# Minibinder design against a MoaD/ThiS family protein from Chloroflexota

Target sequence: MRVTLFANFREHAGVKSFDLDLPACTTVQQAVEAIIQRYPALRRHWLNEAGEIHAHVHIFVNGEEYLTLPEAERTLLQPQDSLDFFPPVAGGQL

Starting binder sequence: SMSRAARRRRLITAMTLKLVARKMKEMEREAEELGLPPSSEEDINQAFELLYRHYARQVEEELRRQ

Folding the sequences together gives this model.
């Protein structure tokens, strides 16, 4: 599957995008954990102390935000799927 | 006189922009709470593009079911 990191996540991981080859029946949560194993600096930005994805981490599965999907973090991913990761963005020059 | 199709397209655009604006405000609040620095124009534009496509798909599907 194709993973794209945006904004500060690119800096934290040191990569803009990459392919992730995961087993069948991989969920969004499992993909997040697999990405963190490759790029450990992402962990504190993506997961809370209980290992749950922070609500302020915006993940799009084929352009659709995962929290709007029926299974949310347990949504099963396909090899042709794309994942986009966004931190909160702010336009403020205050 | 605007056609039915043109009125529908305007409605979809207006509803989508309202949802995107609400979400962008939420993201601004989140960034402030996290102490994040201001985002670049490129990052803001990329977020807007993704959110717009996401909400436009939802709005179109919702109107189709009505």
């Amino acid at each position: 599957m194709r993973v794209t990191l945006f904004a500060n996540f690119r800096e934290h991981a040191g990569v803009k995008s990459f392919d992730l080859d995961l087993p069948a029946c991989t969920t969004v949560q499992q993909a997040v954990e697999a990405i963190i194993q490759r790029y450990p600096a992402l962990r504190r930005h993506w997961l809370n102390e209980a290992g749950e994805i922070h609500a302020h981490v915006h993940i799009f599965v084929n352009g659709e935000e995962y929290l709007t999907l029926p299974e949310a973090e347990r949504t099963l991913l396909q090899p042709q799927d794309s994942l986009d990761f966004f931190p909160p963005v702010a336009g403020g020059q205050l | 006189s605007m056609s039915r199709a043109a009125r529908r397209r305007r409605l979809i655009t207006a509803m989508t922009l309202k949802l995107v604006a609400r979400k962008m405000k939420e993201m601004e609040r989140e960034a402030e709470e996290l102490g994040l620095p201001p985002s670049s124009e490129e990052d803001i534009n990329q977020a807007f593009e993704l959110l717009y496509r996401h909400y436009a798909r939802q709005v179109e599907e919702e109107l189709r079911r009505q």

All structures and binding outcomes here are computational predictions, not measurements.

## Round 1: Glu28 to Gln and Ala47 to Lys

With Glu28 to Gln and Ala47 to Lys, predicted binding deteriorates sharply from the starting design, which remains the incumbent. Binder Glu28, in helix 1, rests against target Ala90, and Ala47, in helix 2, against target Phe86 and Val89. The variant cannot be placed reliably. A charge among nonpolar side chains is a plausible cause, though this round cannot separate the replacements.

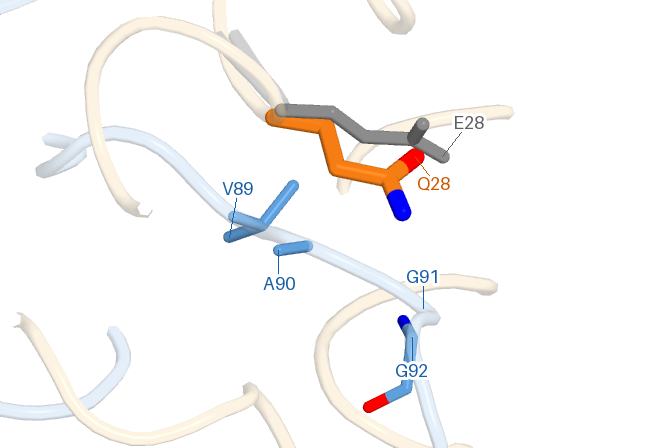
Glu28 to Gln near target Val89, Ala90 and Gly91, overlaid on the earlier pose, with the old side chain gray, the new one orange and target residues blue. In every panel, a dashed line is a polar contact in that particular model; the text follows the consensus of the predictions, so the two can differ.

## Round 2: Glu42 to Lys and Asp43 to Lys

Carrying Glu42 to Lys and Asp43 to Lys, the binder is predicted to underperform the incumbent. In helix 2, Glu42 has no lasting target contact, while Asp43 meets target Ala7. The variant's position is uncertain; reversing two neighboring charges may upset the local electrostatics.

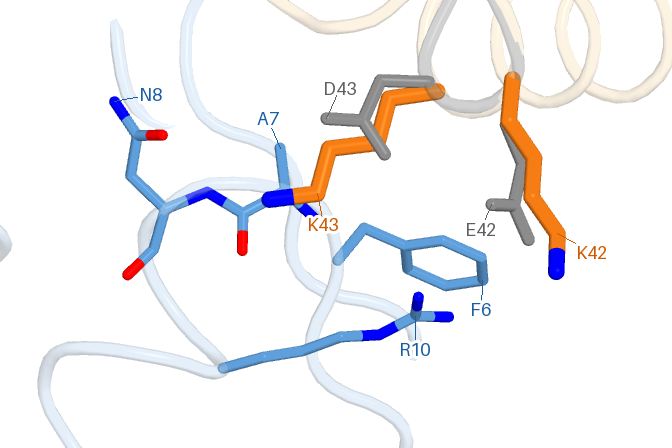
Glu42 to Lys and Asp43 to Lys, overlaid on the earlier pose near target Phe6, Ala7 and Arg10.

## Round 3: Glu26 to Gln

Swapped into the incumbent, Glu26 to Gln boosts predicted binding and is carried forward. This helix 1 position goes from no stable contact to grazing target His58. Elsewhere, binder Leu50 gains target Phe60 and binder Pro38 loses target Gly92. Removing a peripheral charge may help, but these small shifts do not clearly explain the gain.

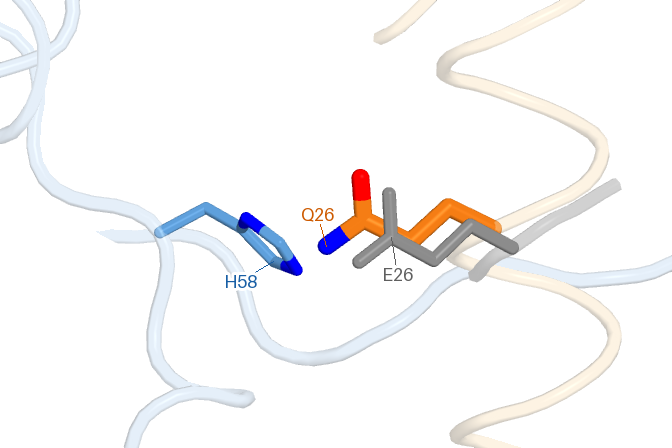
Glu26 to Gln beside target His58.

## Round 4: Leu50 to Arg and Arg57 to Leu

For the variant with Leu50 to Arg and Arg57 to Leu, computed affinity declines steeply. In helix 2, Leu50 lies on target strand residues Phe60, Asp84 and Phe86, while Arg57 brushes target Asn62, Gly63 and Glu64. No dependable complex emerges. A long cation on an aromatic patch could be responsible, as could the loss of one near Glu64.

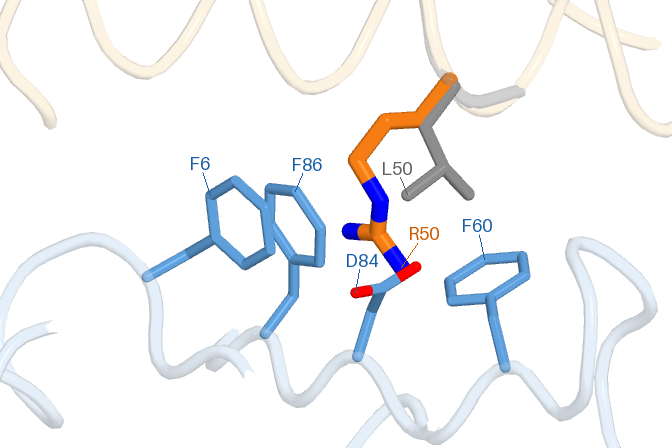
Leu50 to Arg, overlaid on the earlier pose among target Phe6, Phe60, Asp84 and Phe86.

## Round 5: Leu50 to Gln and Arg57 to Thr

Together, Leu50 to Gln and Arg57 to Thr seem to diminish predicted affinity greatly. The binding mode is again unresolved. Neutral replacements do not rescue this pair of positions, but the variant still puts a long polar side chain by the target's phenylalanines and still removes Arg57, so either may be at fault.

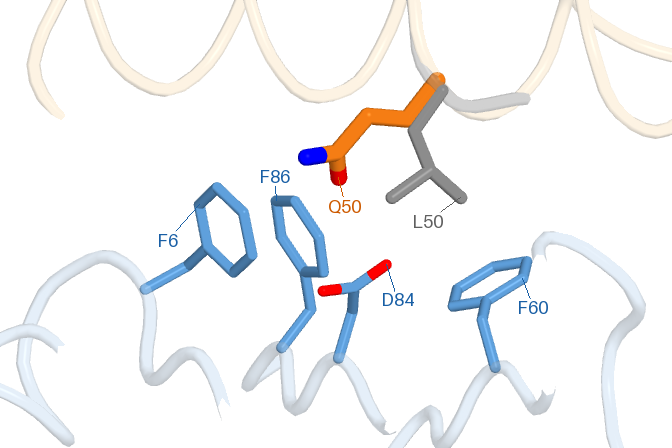
Leu50 to Gln, overlaid on the earlier pose among target Phe6, Phe60, Asp84 and Phe86.

## Round 6: Ile44 to Ala and Phe48 to Ala

Ile44 to Ala with Phe48 to Ala leaves a weaker predicted binder. Both sit in helix 2. Ile44 leans on target Ala90, whereas Ala44 only skims target Val89 and Gly92. Phe48 has no consistent target partner, and Ala48 just reaches target Leu94. The lost bulk may weaken packing against the target's tail or within the binder.

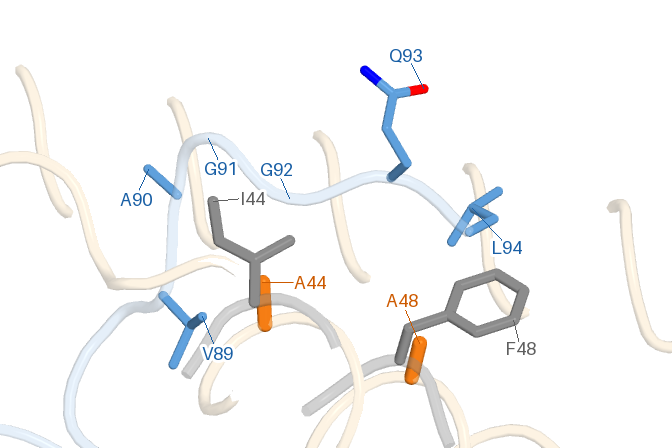
Ile44 to Ala and Phe48 to Ala beside target Val89 through Leu94.

## Round 7: Leu50 to Thr

With Leu50 to Thr, predicted binding improves, and the variant becomes the incumbent. Thr50 keeps target Phe60 and Phe86 but gives up Asp84. Further along helix 2, His54 gains hydrogen bonds to target Glu64 and the Glu65 backbone, and Arg57 forms a salt bridge with Glu64. The shorter side chain may let the helix settle into these polar contacts.

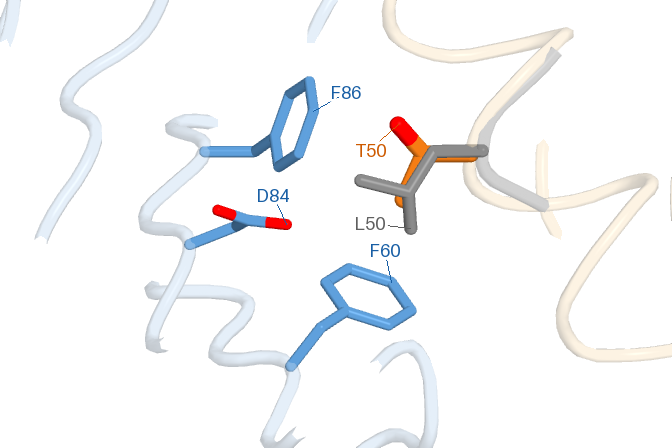
Leu50 to Thr beside target Phe60, Asp84 and Phe86.

## Round 8: Glu30 to Thr

Given Glu30 to Thr, the binder is expected to fall far short of the incumbent. Glu30, in helix 1, lies against target His56 and Pro88 and hydrogen bonds to target His58. The variant finds no well-defined placement. Threonine is probably too short to make that bond, and it favors helices less.

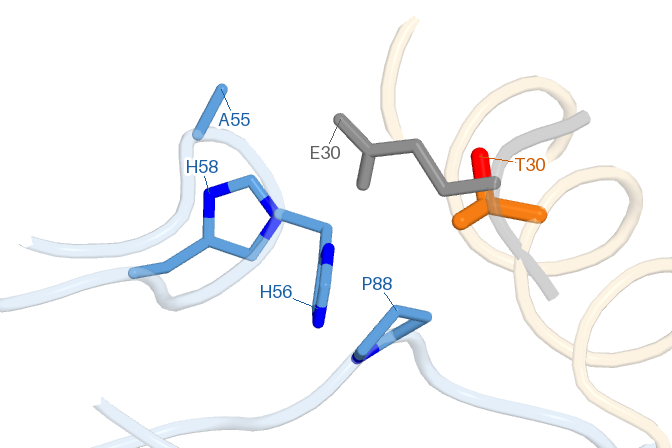
Glu30 to Thr near target Ala55, His56, His58 and Pro88.

## Round 9: Ala31 to Leu

Introducing Ala31 to Leu impairs modelled binding. In helix 1, Ala31 lightly touches target Pro88 and Ala90, and leucine engages both more fully. However, binder Leu36 loses Pro88, and binder His54 loses its hydrogen bond to target Glu64. Despite some new contacts elsewhere, the added bulk appears to displace useful ones.

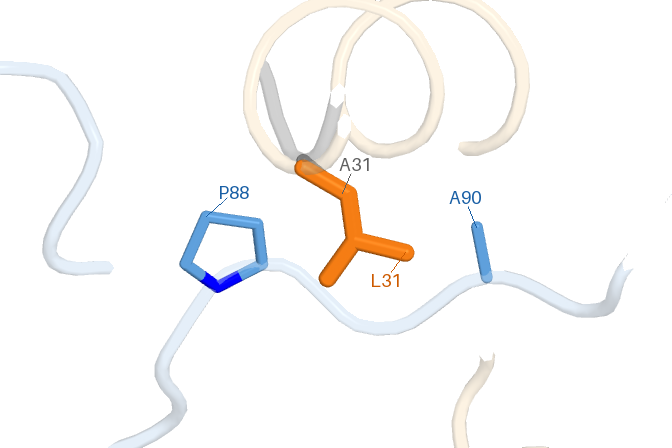
Ala31 to Leu beside target Pro88 and Ala90.

## Round 10: Arg57 to Val

For the Arg57 to Val variant, predicted affinity drops substantially. Arg57 lies along target Glu64 and pairs with its charge; valine makes no sustained contact. Binder His54 also loses its hydrogen bond to Glu64. Charge pairing here seems important to this incumbent, and removing Arg57 may have contributed to rounds 4 and 5.

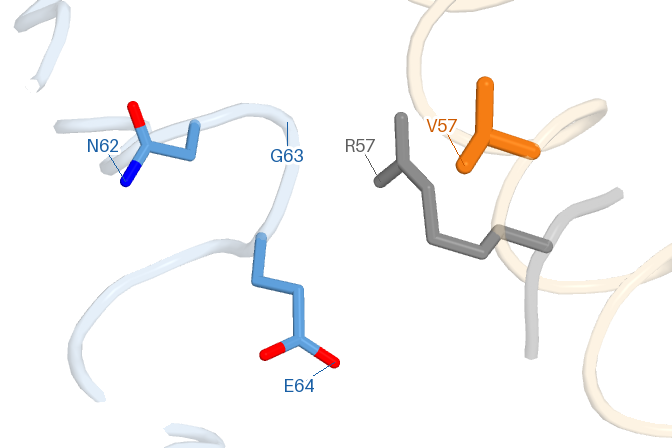
Arg57 to Val near target Asn62, Gly63 and Glu64.

## Round 11: Ala47 to Trp

Ala47 to Trp appears to cut computed affinity severely. Alanine fits against target Phe86 and Val89, but the tryptophan variant yields no trustworthy arrangement. Although its ring suits nonpolar surroundings, it probably needs more room than this site offers.

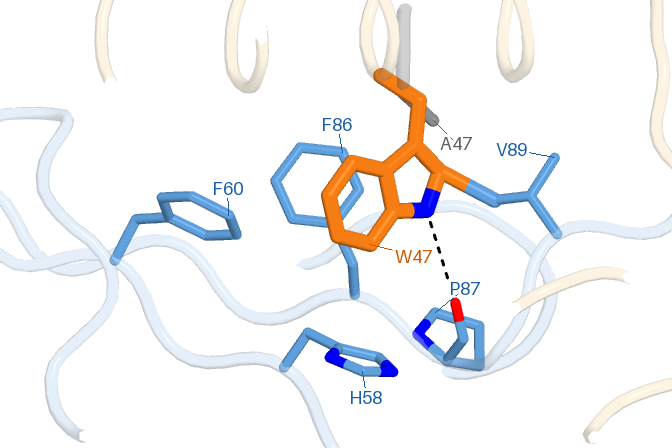
Ala47 to Trp among target His58, Phe60, Phe86, Pro87 and Val89.

## Round 12: Ala47 to Lys

Ala47 to Lys leaves the binder much weaker in prediction, with its position unresolved. Target Phe86 and Val89 offer nothing to compensate a buried charge. Since this replacement is damaging alone, it could account for round 1 without any harm from Gln28.

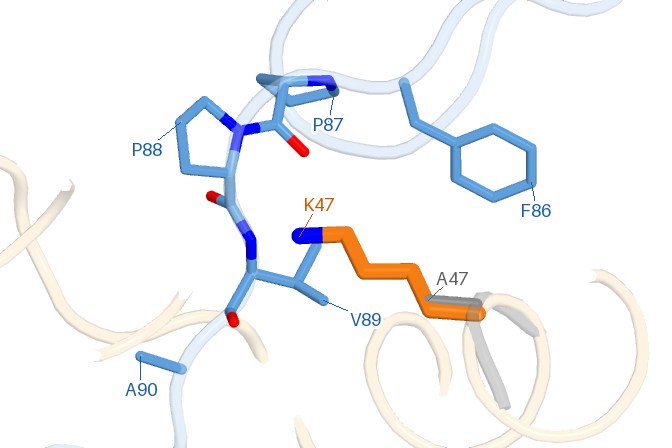
Ala47 to Lys, overlaid on the earlier pose beside target Phe86 through Ala90.

## Round 13: Ala47 to Pro

With Ala47 to Pro, predicted binding deteriorates greatly, and no convincing complex forms. Proline is small and nonpolar, but it lacks the backbone NH that a helix needs. It likely distorts helix 2 just where alanine meets target Phe86 and Val89.

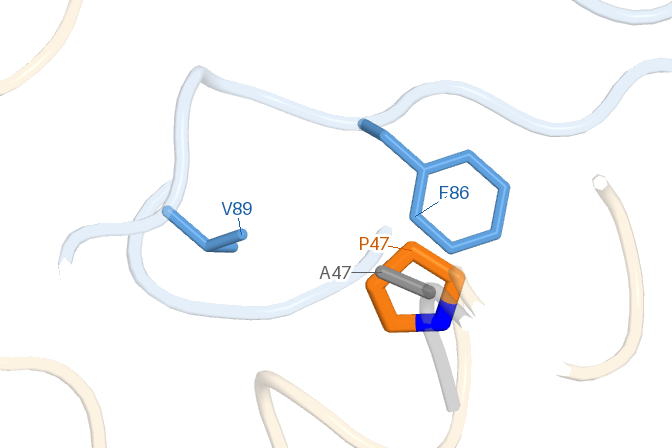
Ala47 to Pro beside target Phe86 and Val89.

## Round 14: His54 to Leu

With His54 to Leu, the binder is predicted to trail the incumbent. His54 contacts target Phe60, Glu64, Glu65 and Thr68, hydrogen bonding to Glu64 and the backbones of Gly63 and Glu65. Leucine touches only Phe60 and Gly63. It apparently surrenders the polar network without enough nonpolar contact in return.

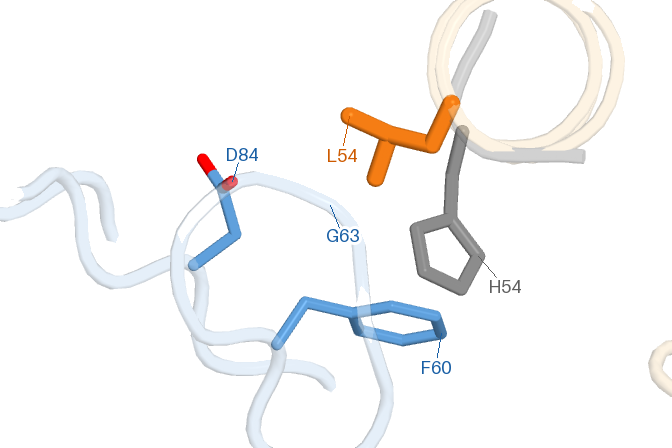
His54 to Leu near target Phe60, Gly63 and Asp84, with the old binder overlaid on the new pose.

## Round 15: Pro38 to Glu and Ala47 to Val

Placed in the incumbent, Pro38 to Glu and Ala47 to Val impair predicted binding. Position 38, in the binder's loop, trades target Gly92 for Gly91, while Val47 retains target Phe86 and Val89. Binder His54 loses its hydrogen bonds to target Glu64 and Glu65, and the Arg57 salt bridge disappears. A looser loop or a nudged helix could be responsible.

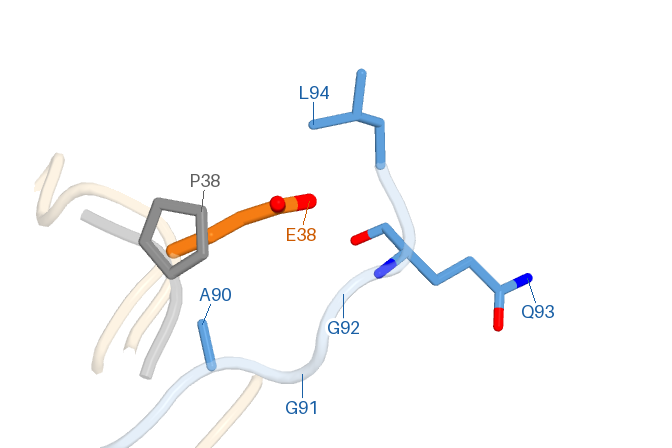
Pro38 to Glu beside target Ala90 through Leu94.

## Round 16: Ala47 to Val and His54 to Phe

For Ala47 to Val with His54 to Phe, computed affinity improves greatly, and both enter the incumbent. Val47 adds target Phe6 to Phe86 and Val89. Phe54 abandons histidine's hydrogen bonds and lies against target Phe60, Gly63, Asp84 and Phe86. Binder Met27 also reaches Phe86, and binder Glu28 gains a backbone hydrogen bond with Val89.

A more continuous nonpolar core probably outweighs the lost polar contacts, which include a salt bridge from binder Asp43 to target Arg10. Neither replacement is tested alone, so the credit belongs to the pair.

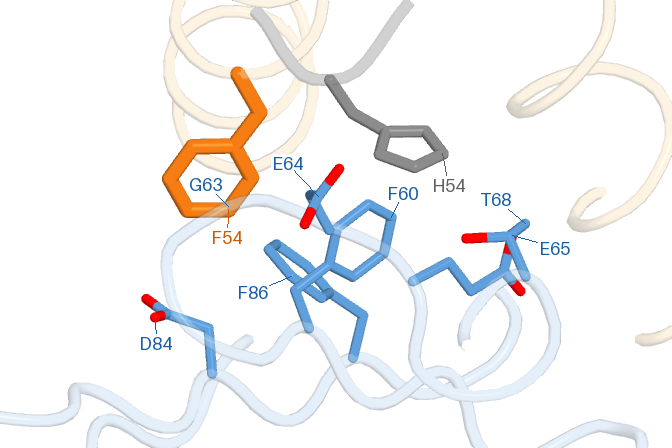
His54 to Phe among target Phe60, Gly63, Glu64, Glu65, Asp84 and Phe86.

## Round 17: Leu51 to Lys and Gln58 to His

Combined, Leu51 to Lys and Gln58 to His seem to erode predicted affinity severely. In helix 2, Leu51 covers target Phe60 and Phe86, and Gln58 hydrogen bonds to the target's Gly63 backbone. The variant cannot be positioned with confidence. Burying a charge is the likelier problem, but losing the hydrogen bond may also matter.

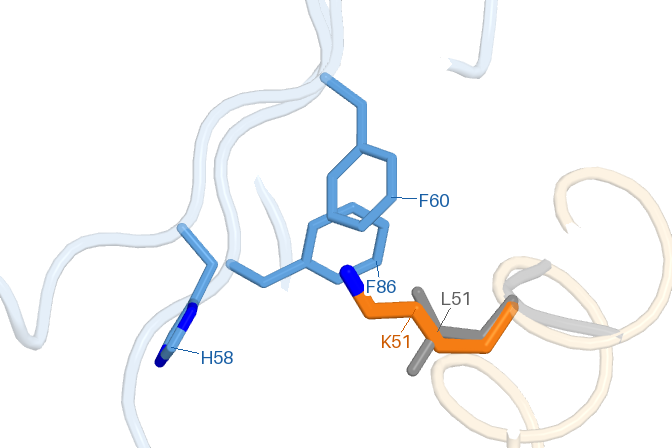
Leu51 to Lys, overlaid on the earlier pose near target His58, Phe60 and Phe86.

## Round 18: Phe54 to Gln

Phe54 to Gln leaves a far weaker predicted binder. Glutamine holds none of the ring's contacts, the binder shifts, and its Val47 loses target Phe6. Taken with the leucine result, this suggests that a flat ring suits position 54 better than a flexible side chain.

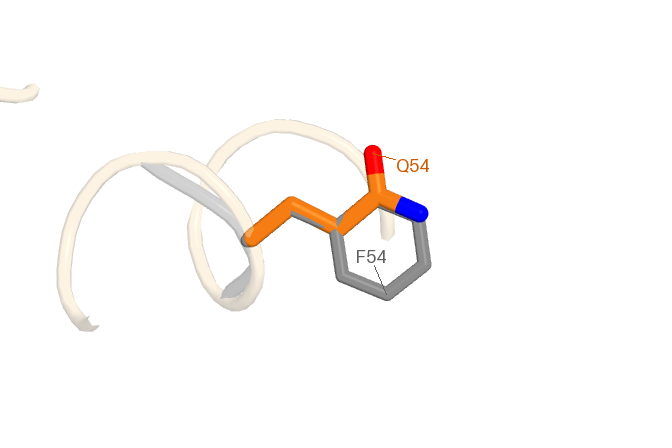
Phe54 to Gln, with the old binder overlaid on the new pose and no target residue near enough to draw.

## Round 19: Thr50 to Val

With Thr50 to Val, predicted binding deteriorates. Threonine now touches target Phe6 and Phe86; valine keeps Phe6 but exchanges Phe86 for Phe60. In helix 1, Glu28 loses its backbone bond to target Val89 and Lys23 loses target His58, although other contacts appear. The side chains are similar in size, so the hydroxyl may matter, but no hydrogen bond from it to the target explains this.

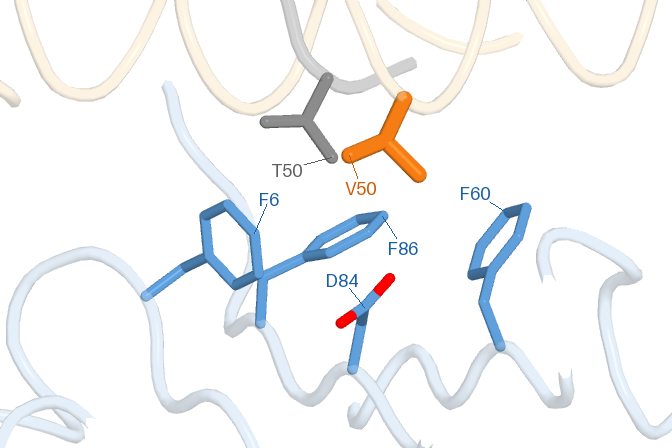
Thr50 to Val among target Phe6, Phe60, Asp84 and Phe86.

## What the predictions favor

The best design comes from round 16 and carries Glu26 to Gln, Ala47 to Val, Leu50 to Thr and His54 to Phe. Its interface is confidently modelled, and it is predicted to bind far better than the start.

Final binder sequence: SMSRAARRRRLITAMTLKLVARKMKQMEREAEELGLPPSSEEDINQVFETLYRFYARQVEEELRRQ

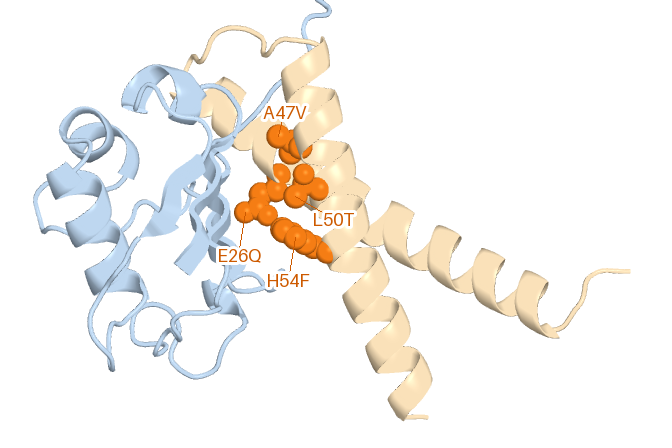
The final complex, with the target pale blue, the binder pale orange and side chains that differ from the start as orange spheres.

The predictions favor close nonpolar coverage of target Phe6, Phe60, Phe86 and Val89. The binder supplies it with Met27, a compact nonpolar residue at 47, Leu51 and an aromatic ring at 54, with Val47 and Phe54 the best pairing tried. At 50, threonine is preferred to leucine or valine.

Around this core, binder Glu30 hydrogen bonds to target His58, Lys23 pairs with target Glu65, Gln46 bonds to target Arg10, and Gln58 to the Gly63 backbone. Binder Glu28 and Ser39 hold the backbone of the target's tail at Val89 and Ala90. The predictions also favor a small residue at 31 and glutamine over glutamate at 26. Arg57 matters alongside His54, though it makes no steady contact in the final design.

The computed outcomes argue against charge, great bulk or proline at 47, leucine or glutamine at 54, and threonine at 30. Paired replacements also caution against long polar side chains at 50 and 51, lysines at 42 and 43, and trimming both 44 and 48.